# Pairing a minibinder with the strands of a CARDB protein

A surface built from β-strands poses an awkward chemical problem: a partner has to cover nonpolar side chains while satisfying the polar side chains and backbone groups among them. This site on a CARDB protein from Negativicutes was such a surface, with valines and isoleucines interspersed with threonines and glutamates. All structures and binding effects described here were computed, and none was measured.

Target sequence: MPSLINSPAAYSISSSNEGSLVEITITNNNASGGAALANFIVTAIYVGADTEYVWTQEVATLAAQASVTFDLSIDSETYNVANLHVGIAFLNTP

Starting minibinder, 89 residues: SKMRIHINESGLVLFIIPSKEGLHPVIVMKKDSEIAKKLLDEVADKNPSIEEMEKVVEKLVEKGVDQVFLVYSQSEGDSYEYYGENYYR

Folding the sequences together gives this model.
């Protein structure tokens, strides 16, 4: 059963700790007019020495060339990007 | 050794497994499963590699779990590399 779970050519994920917030951004890298990314869940997991954080967000659609940004409740002063794990799962209907 | 279970607002169940590679594989399921919970709890105590987790997911599908999504990422600065597969019964 062919199912695409992970395609670096279709999207990218980045993070930043601007100001007092840790943010993640999901970008659909398909060319303008191309396919949307649909029906997916974004998971963010942070495991530091004294901090554990699990966050999820379902996204119905993200158009080609569009981005969406989410704020995470992670202490920006002790933030270490190596402890942040972000992933996407596409929720297919059988 | 320390599996985490998270259930989101829509009822999706996430099993978060520490791995020996320092990554956190996530098993995402559309509903709770006692079969999955029991197997994943036993595996989580062994600090499995990502490759071992892929085999665990195959076993879950063989045991009748409907859909299993194995998702993980590895950060490098602000960049992420993703590994994931959908598995269907």
């Amino acid at each position: 059963m062919p199912s695409l779970i992970n395609s670096p050519a279709a999207y990218s994920i980045s993070s930043s700790n601007e100001g007092s917030l840790v943010e993640i951004t999901i970008t659909n890298n398909n060319a303008s007019g191309g396919a949307a990314l649909a029906n997916f869940i974004v998971t963010a997991i942070y495991v530091g020495a004294d901090t554990e954080y699990v966050w999820t967000q379902e996204v119905a659609t993200l158009a080609a060339q569009a981005s969406v940004t989410f704020d995470l409740s992670i202490d920006s002063e002790t933030y270490n990007v190596a402890n942040l794990h972000v992933g996407i799962a596409f929720l297919n209907t059988p | 050794s320390k599996m985490r279970i998270h259930i989101n607002e829509s009822g999706l169940v996430l099993f978060i497994i520490p791995s020996k590679e320092g990554l956190h594989p996530v098993i995402v399921m559309k509903k709770d499963s006692e079969i999955a919970k029991k197997l994943l709890d036993e595996v989580a105590d062994k600090n499995p590699s990502i490759e071992e987790m892929e085999k665990v997911v195959e076993k879950l599908v063989e045991k009748g779990v409907d859909q299993v999504f194995l998702v993980y990422s590895q950060s490098e600065g602000d960049s992420y590399e993703y590994y994931g597969e959908n598995y269907y019964r």

Each mutant was built on and compared with the baseline, the best design up to that point. Residues belong to the binder unless assigned to the target.

## The outer strands and their neighbours

The first mutant, R4K with H6S in strand 1, scored below the baseline. R4 had formed a salt bridge with target E52, and H6 had rested on target V54. The mutant could not be placed reliably on the target. Lysine keeps the charge but lacks arginine's broad hydrogen-bonding group, and serine covers less surface than histidine, so either could have been responsible.

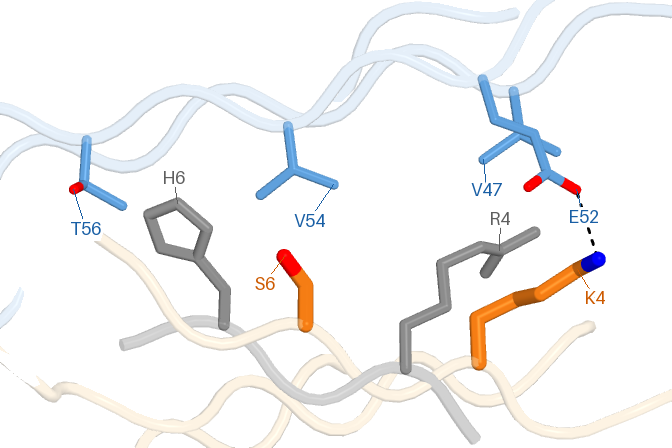
R4K and H6S near target V47, E52 and V54, with old side chains gray, new ones orange and target residues blue. Only one of the repeated predictions is pictured each time, with dashes for its possible hydrogen bonds; the text goes by what most predictions agree on, which may be fewer bonds.

With G22H in strand 3 and Y82L in strand 5, predicted binding was reduced. G22 had only grazed target H85, whereas Y82 had lain against target I13 and V86. No dependable complex emerged. Leucine may have covered that patch less well than a ring, or histidine may have crowded the glycine's position.

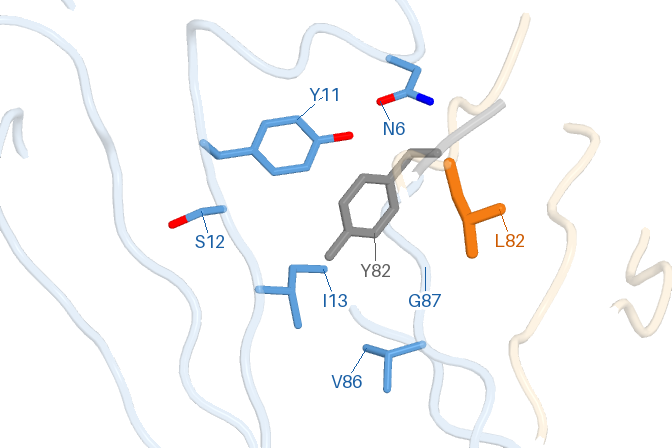
Y82L, overlaid on the earlier pose, near target Y11, I13 and V86.

L23F in strand 3 and Y80F in strand 5 left predicted binding essentially unchanged, and neither was kept. Position 23 still just brushed target H85. Y80 had leaned on target S15, while F80 also reached target I13, S14, L84 and V86. Other contacts appeared, including a hydrogen bond from Y82 to target Y11, yet the broader interface brought no evident advantage.

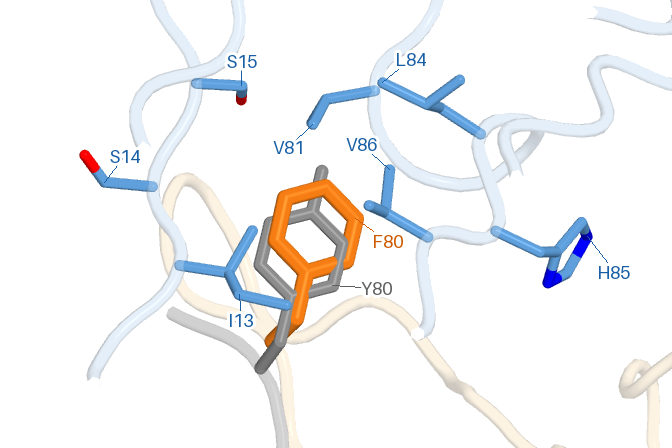
Y80F among target I13, S15, L84 and V86.

Combining V28K in strand 3, D78N in a loop and Y80V greatly reduced predicted binding. V28 had sat at the fringe of target I41, A89 and L91, Y80 had met target S15, and D78 had no regular partner. The mutant's position was uncertain. A lysine charge beside nonpolar residues was a plausible cost, though inseparable from the other replacements.

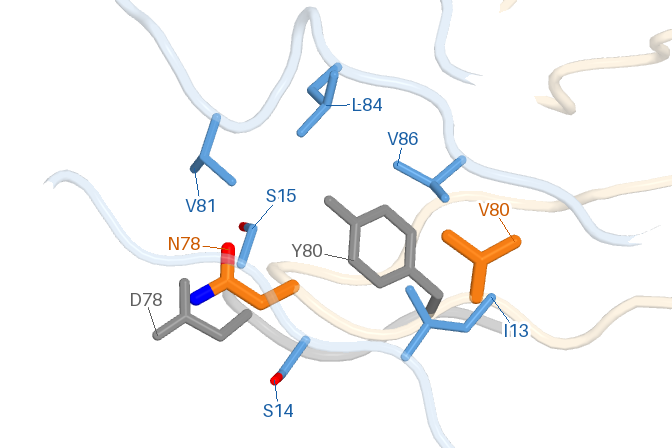
Y80V and D78N with target I13, S15, V81 and L84.

## Around the target's threonines and glutamates

S10D in a loop and L14R in strand 2 scored far below the baseline. S10 had hydrogen-bonded to target E58, and L14 had covered target T43 and T56. With no credible arrangement to inspect, the explanation was only an inference: aspartate could repel the glutamate, and arginine would put a bulky charge where leucine had fitted.

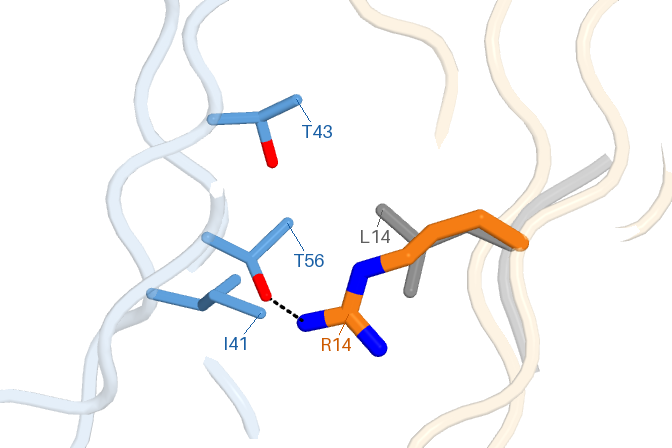
L14R beside target I41, T43 and T56.

Predicted binding fell sharply with I16N in strand 2 and Y82W. I16 had spanned target I45 and V54, nonpolar partners poorly suited to an amide. Tryptophan may also have been too large for the tyrosine's place against target I13 and V86. The modelling gave no reliable complex to distinguish these possibilities.

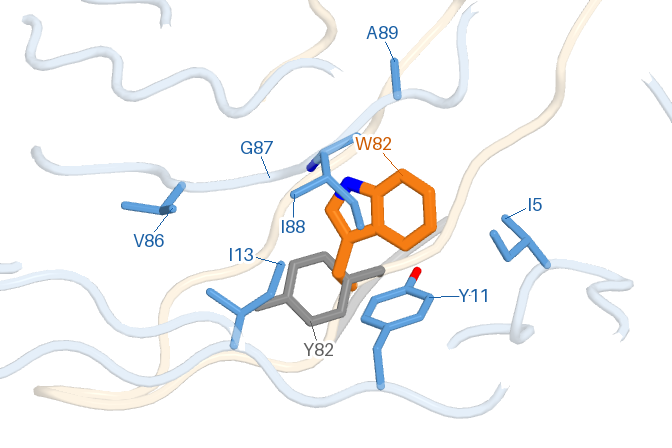
Y82W near target Y11, I13, V86 and I88.

The loop replacements K2Y and S10A put the mutant far below the baseline, without a well-defined binding mode. K2 had made no lasting target contact, so suspicion fell on S10A, which removed the hydroxyl that had bonded to target E58. An effect of the new tyrosine could not be excluded.

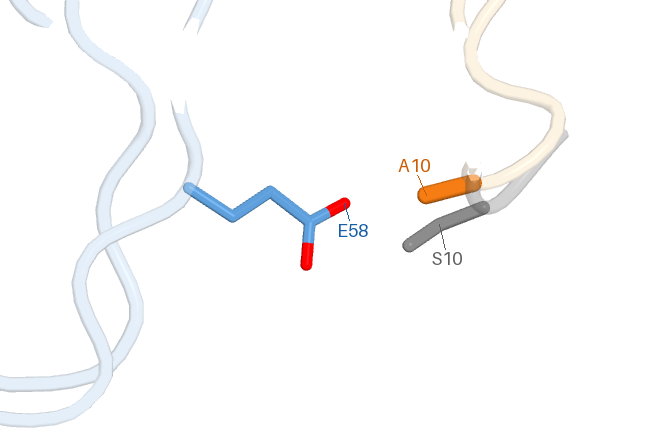
S10A beside target E58.

R4F, together with V26M in strand 3, reduced predicted binding. Phenylalanine could not reproduce the salt bridge to target E52, and methionine lengthened a side chain that had only skimmed target I45. The docking was unresolved, but both mutants lacking R4 had now lost ground, consistent with a useful role for arginine.

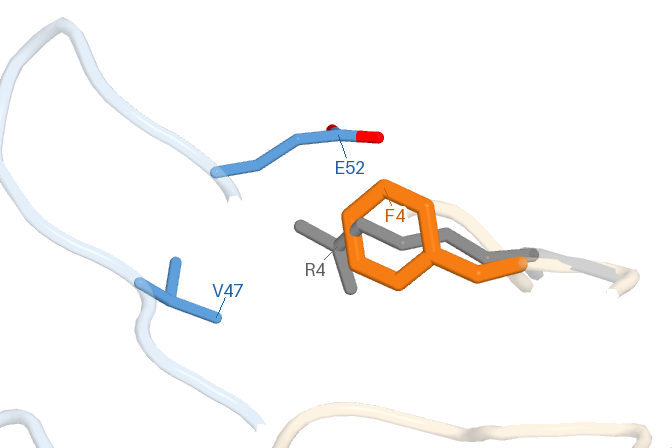
R4F near target V47 and E52.

## The target's strand from H85 and the loop beyond

Q67E and F69S in strand 4, combined with Y80V, scored about level with the baseline and were not retained. Q67's hydrogen bond to the backbone of target N92 and F69's packing against target A89, F90 and L91 gave way to glancing contacts. V80 settled against target V81, and R4 added packing with target E52. The contacts did not readily explain this tolerance, but Y80V alone now seemed an unlikely cause of the earlier large drop.

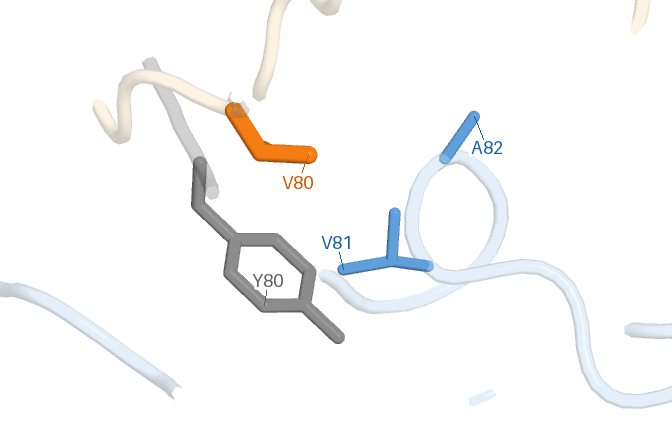
Y80V near target V81 and A82, with the old binder overlaid on the new pose.

For H6Y with K30Y in helix 1, predicted binding was reduced. H6 had contacted target V54, while K30 had scarcely reached target N92. Either tyrosine might have been hard to accommodate, but no trustworthy placement was available to show which.

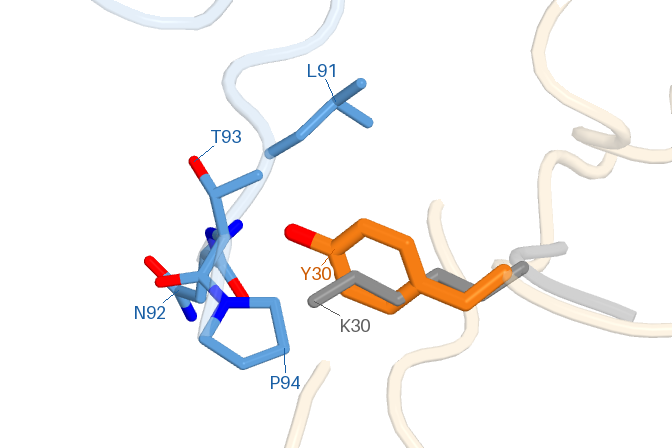
K30Y near target L91, N92, T93 and P94.

H24E in strand 3 and D78L scored far below the baseline, leaving the binder's orientation in doubt. H24 had nestled against target V47 and H85, whereas D78 had lacked a consistent contact. Partly burying a carboxylate beside valine could have been costly, although leucine might also have disturbed the loop.

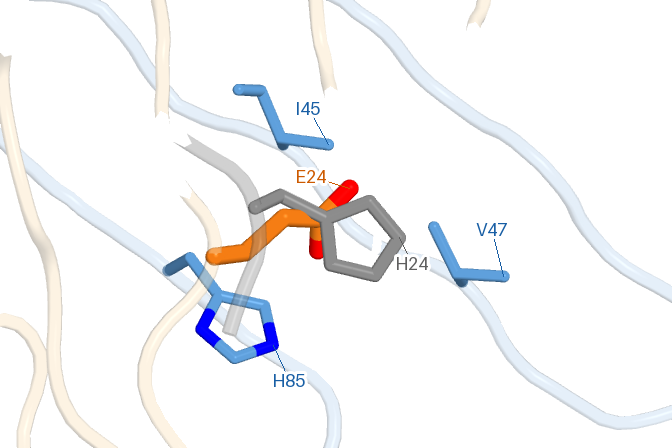
H24E, overlaid on the earlier pose, with target I45, V47 and H85.

F69Y and S75P, both in strand 4, improved predicted binding, and this mutant became the baseline. Y69 kept a ring against target F90 and L91, while also packing against target N92 and hydrogen-bonding to its backbone. Position 75 stayed in light contact with target L84. Elsewhere, E85 met target L4 and N86 met target F90. The added hydroxyl offered an attractive explanation, though proline could have helped by restricting the backbone.

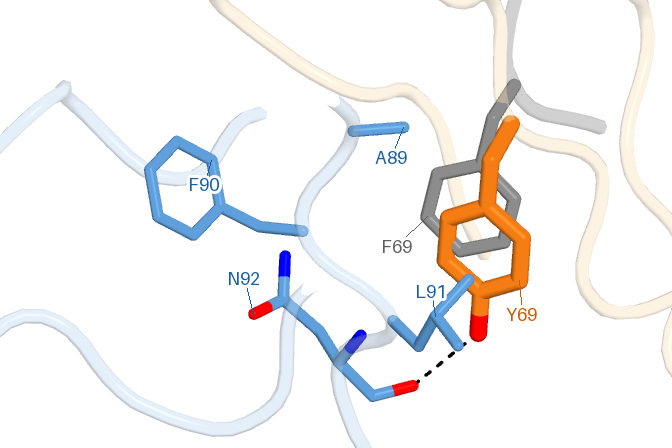
F69Y beside target A89, F90, L91 and N92.

Y69F, E76D in strand 4 and Y83E in strand 5 greatly reduced predicted binding. F69 lost the hydrogen bond and retained packing only with target L91. E76 had lain against target S15 and L84, pairing backbones with the latter, but D76 made only marginal contacts. Position 83 lost its faint touch on target S7. This supported a role for the Y69 hydroxyl without isolating it.

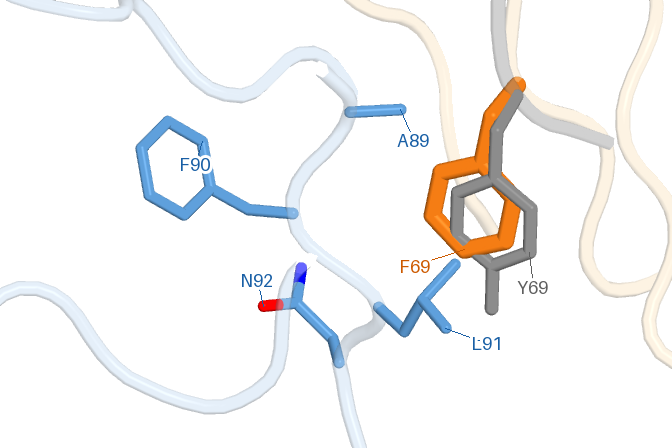
Y69F with target A89, F90, L91 and N92.

## Strand 5 and the polar contacts across the sheet

P18E in strand 2 and E85A in strand 5 scored above the baseline, and both were carried forward. Position 18 had no persistent partner before or after. A85 lay against target N6, where E85 had contacted target L4. R4 and L23 also gained packing with target V47, and P75 with target A82. Such scattered gains suggested that the binder had reseated, through either replacement or both.

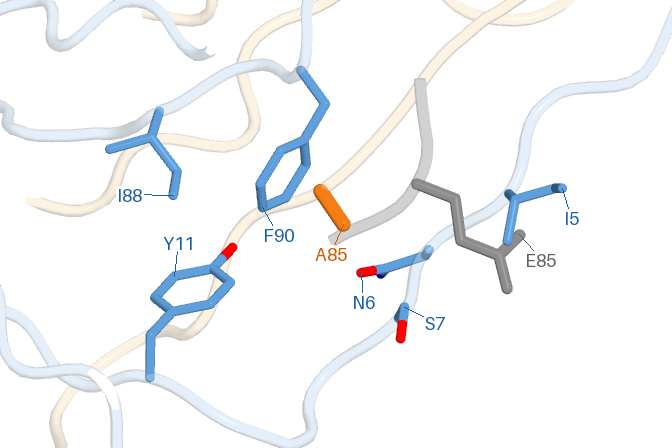
E85A near target I5, N6 and S7, with the old binder overlaid on the new pose.

With S10A, E76A and A85L, predicted binding was greatly reduced and no convincing complex formed. E76 had by then only grazed target S15 and V81, and leucine may have been too bulky for A85's place against target N6. More suggestively, every mutant that removed the S10 hydroxyl from target E58 had suffered a large drop, though always alongside other replacements.

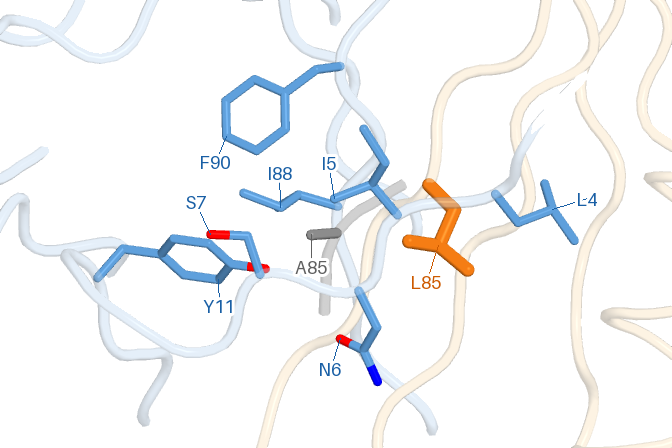
A85L, overlaid on the earlier pose, near target L4, N6 and F90.

P25Q in strand 3, D78G and G84S in strand 5 improved predicted binding and entered the baseline. Q25 preserved proline's packing against target I45 and added a hydrogen bond to target T43, a good chemical match for that mixed patch. Position 84 exchanged a backbone hydrogen bond to target Y11 for a bond to the backbone of target I88. G78 still had no steady partner.

Y80 gained packing and a hydrogen bond with target S15, and L23 shifted from target V47 to I45. Meanwhile, L14 lost its packing with target T56, as did I27 with target I41. The new polar contacts may have outweighed those losses, but no single replacement could be credited.

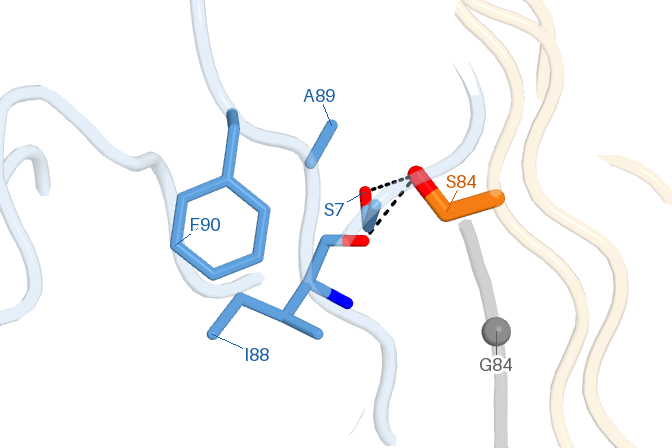
G84S near target S7, I88 and F90, with the old binder overlaid on the new pose.

N8D in strand 1 and N86V in strand 5 scored far below the baseline. N8 had hydrogen-bonded to target E58, whereas D8 bonded to target T56, perhaps deflected by the like charge. N86 had paired backbones with target I5 and bonded to the backbone of target F90, but V86 held no stable contact. Losing the amide may have loosened the backbone pairing too.

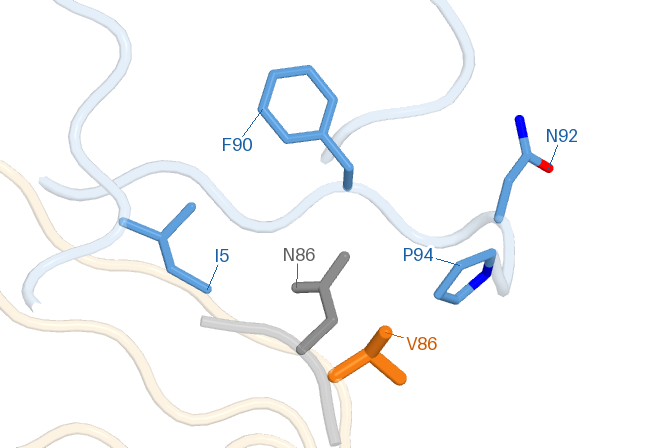
N86V with target I5, F90, N92 and P94.

## The interface as a whole

The best design carried P18E, P25Q, F69Y, S75P, D78G, G84S and E85A. Its predicted binding was greatly improved over the start, and its interface was modelled with confidence.

Final sequence: SKMRIHINESGLVLFIIESKEGLHQVIVMKKDSEIAKKLLDEVADKNPSIEEMEKVVEKLVEKGVDQVYLVYSQPEGGSYEYYSANYYR

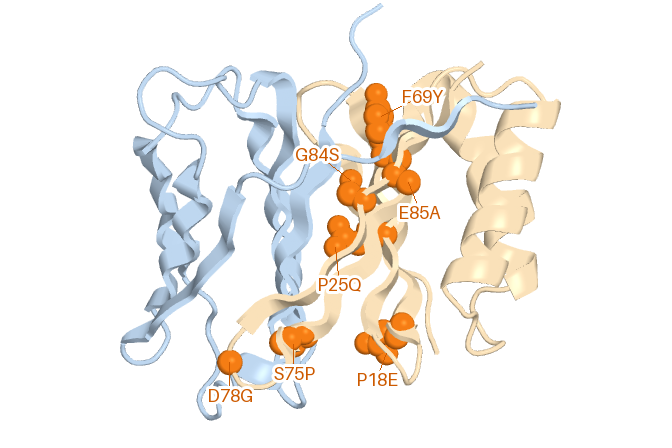
The final complex, with the target pale blue, the binder pale orange and side chains that differ from the start as orange spheres.

The predictions favored nonpolar coverage edged with well-placed hydrogen bonds, although every positional preference was inferred from grouped replacements. On one side, that meant arginine at 4 for target E52, histidine at 6 for target V54, and neutral donors, N8 and S10, for target E58. Aliphatic L12, I16 and L23 covered target L91, V54 and I45, while Q25 offered an amide to target T43.

On the other side, they favored tyrosine at 69 against target A89 through N92, tyrosine at 82 against target Y11 and I13, and polar S84 and N86 for the target's backbone, with a small alanine between them. Position 80 was more tolerant. The changes to avoid were those that accompanied reduced predicted binding: acids facing target E58, loss of the S10 hydroxyl or N86 amide, and charged or strongly polar replacements at 14, 16, 24 and 28.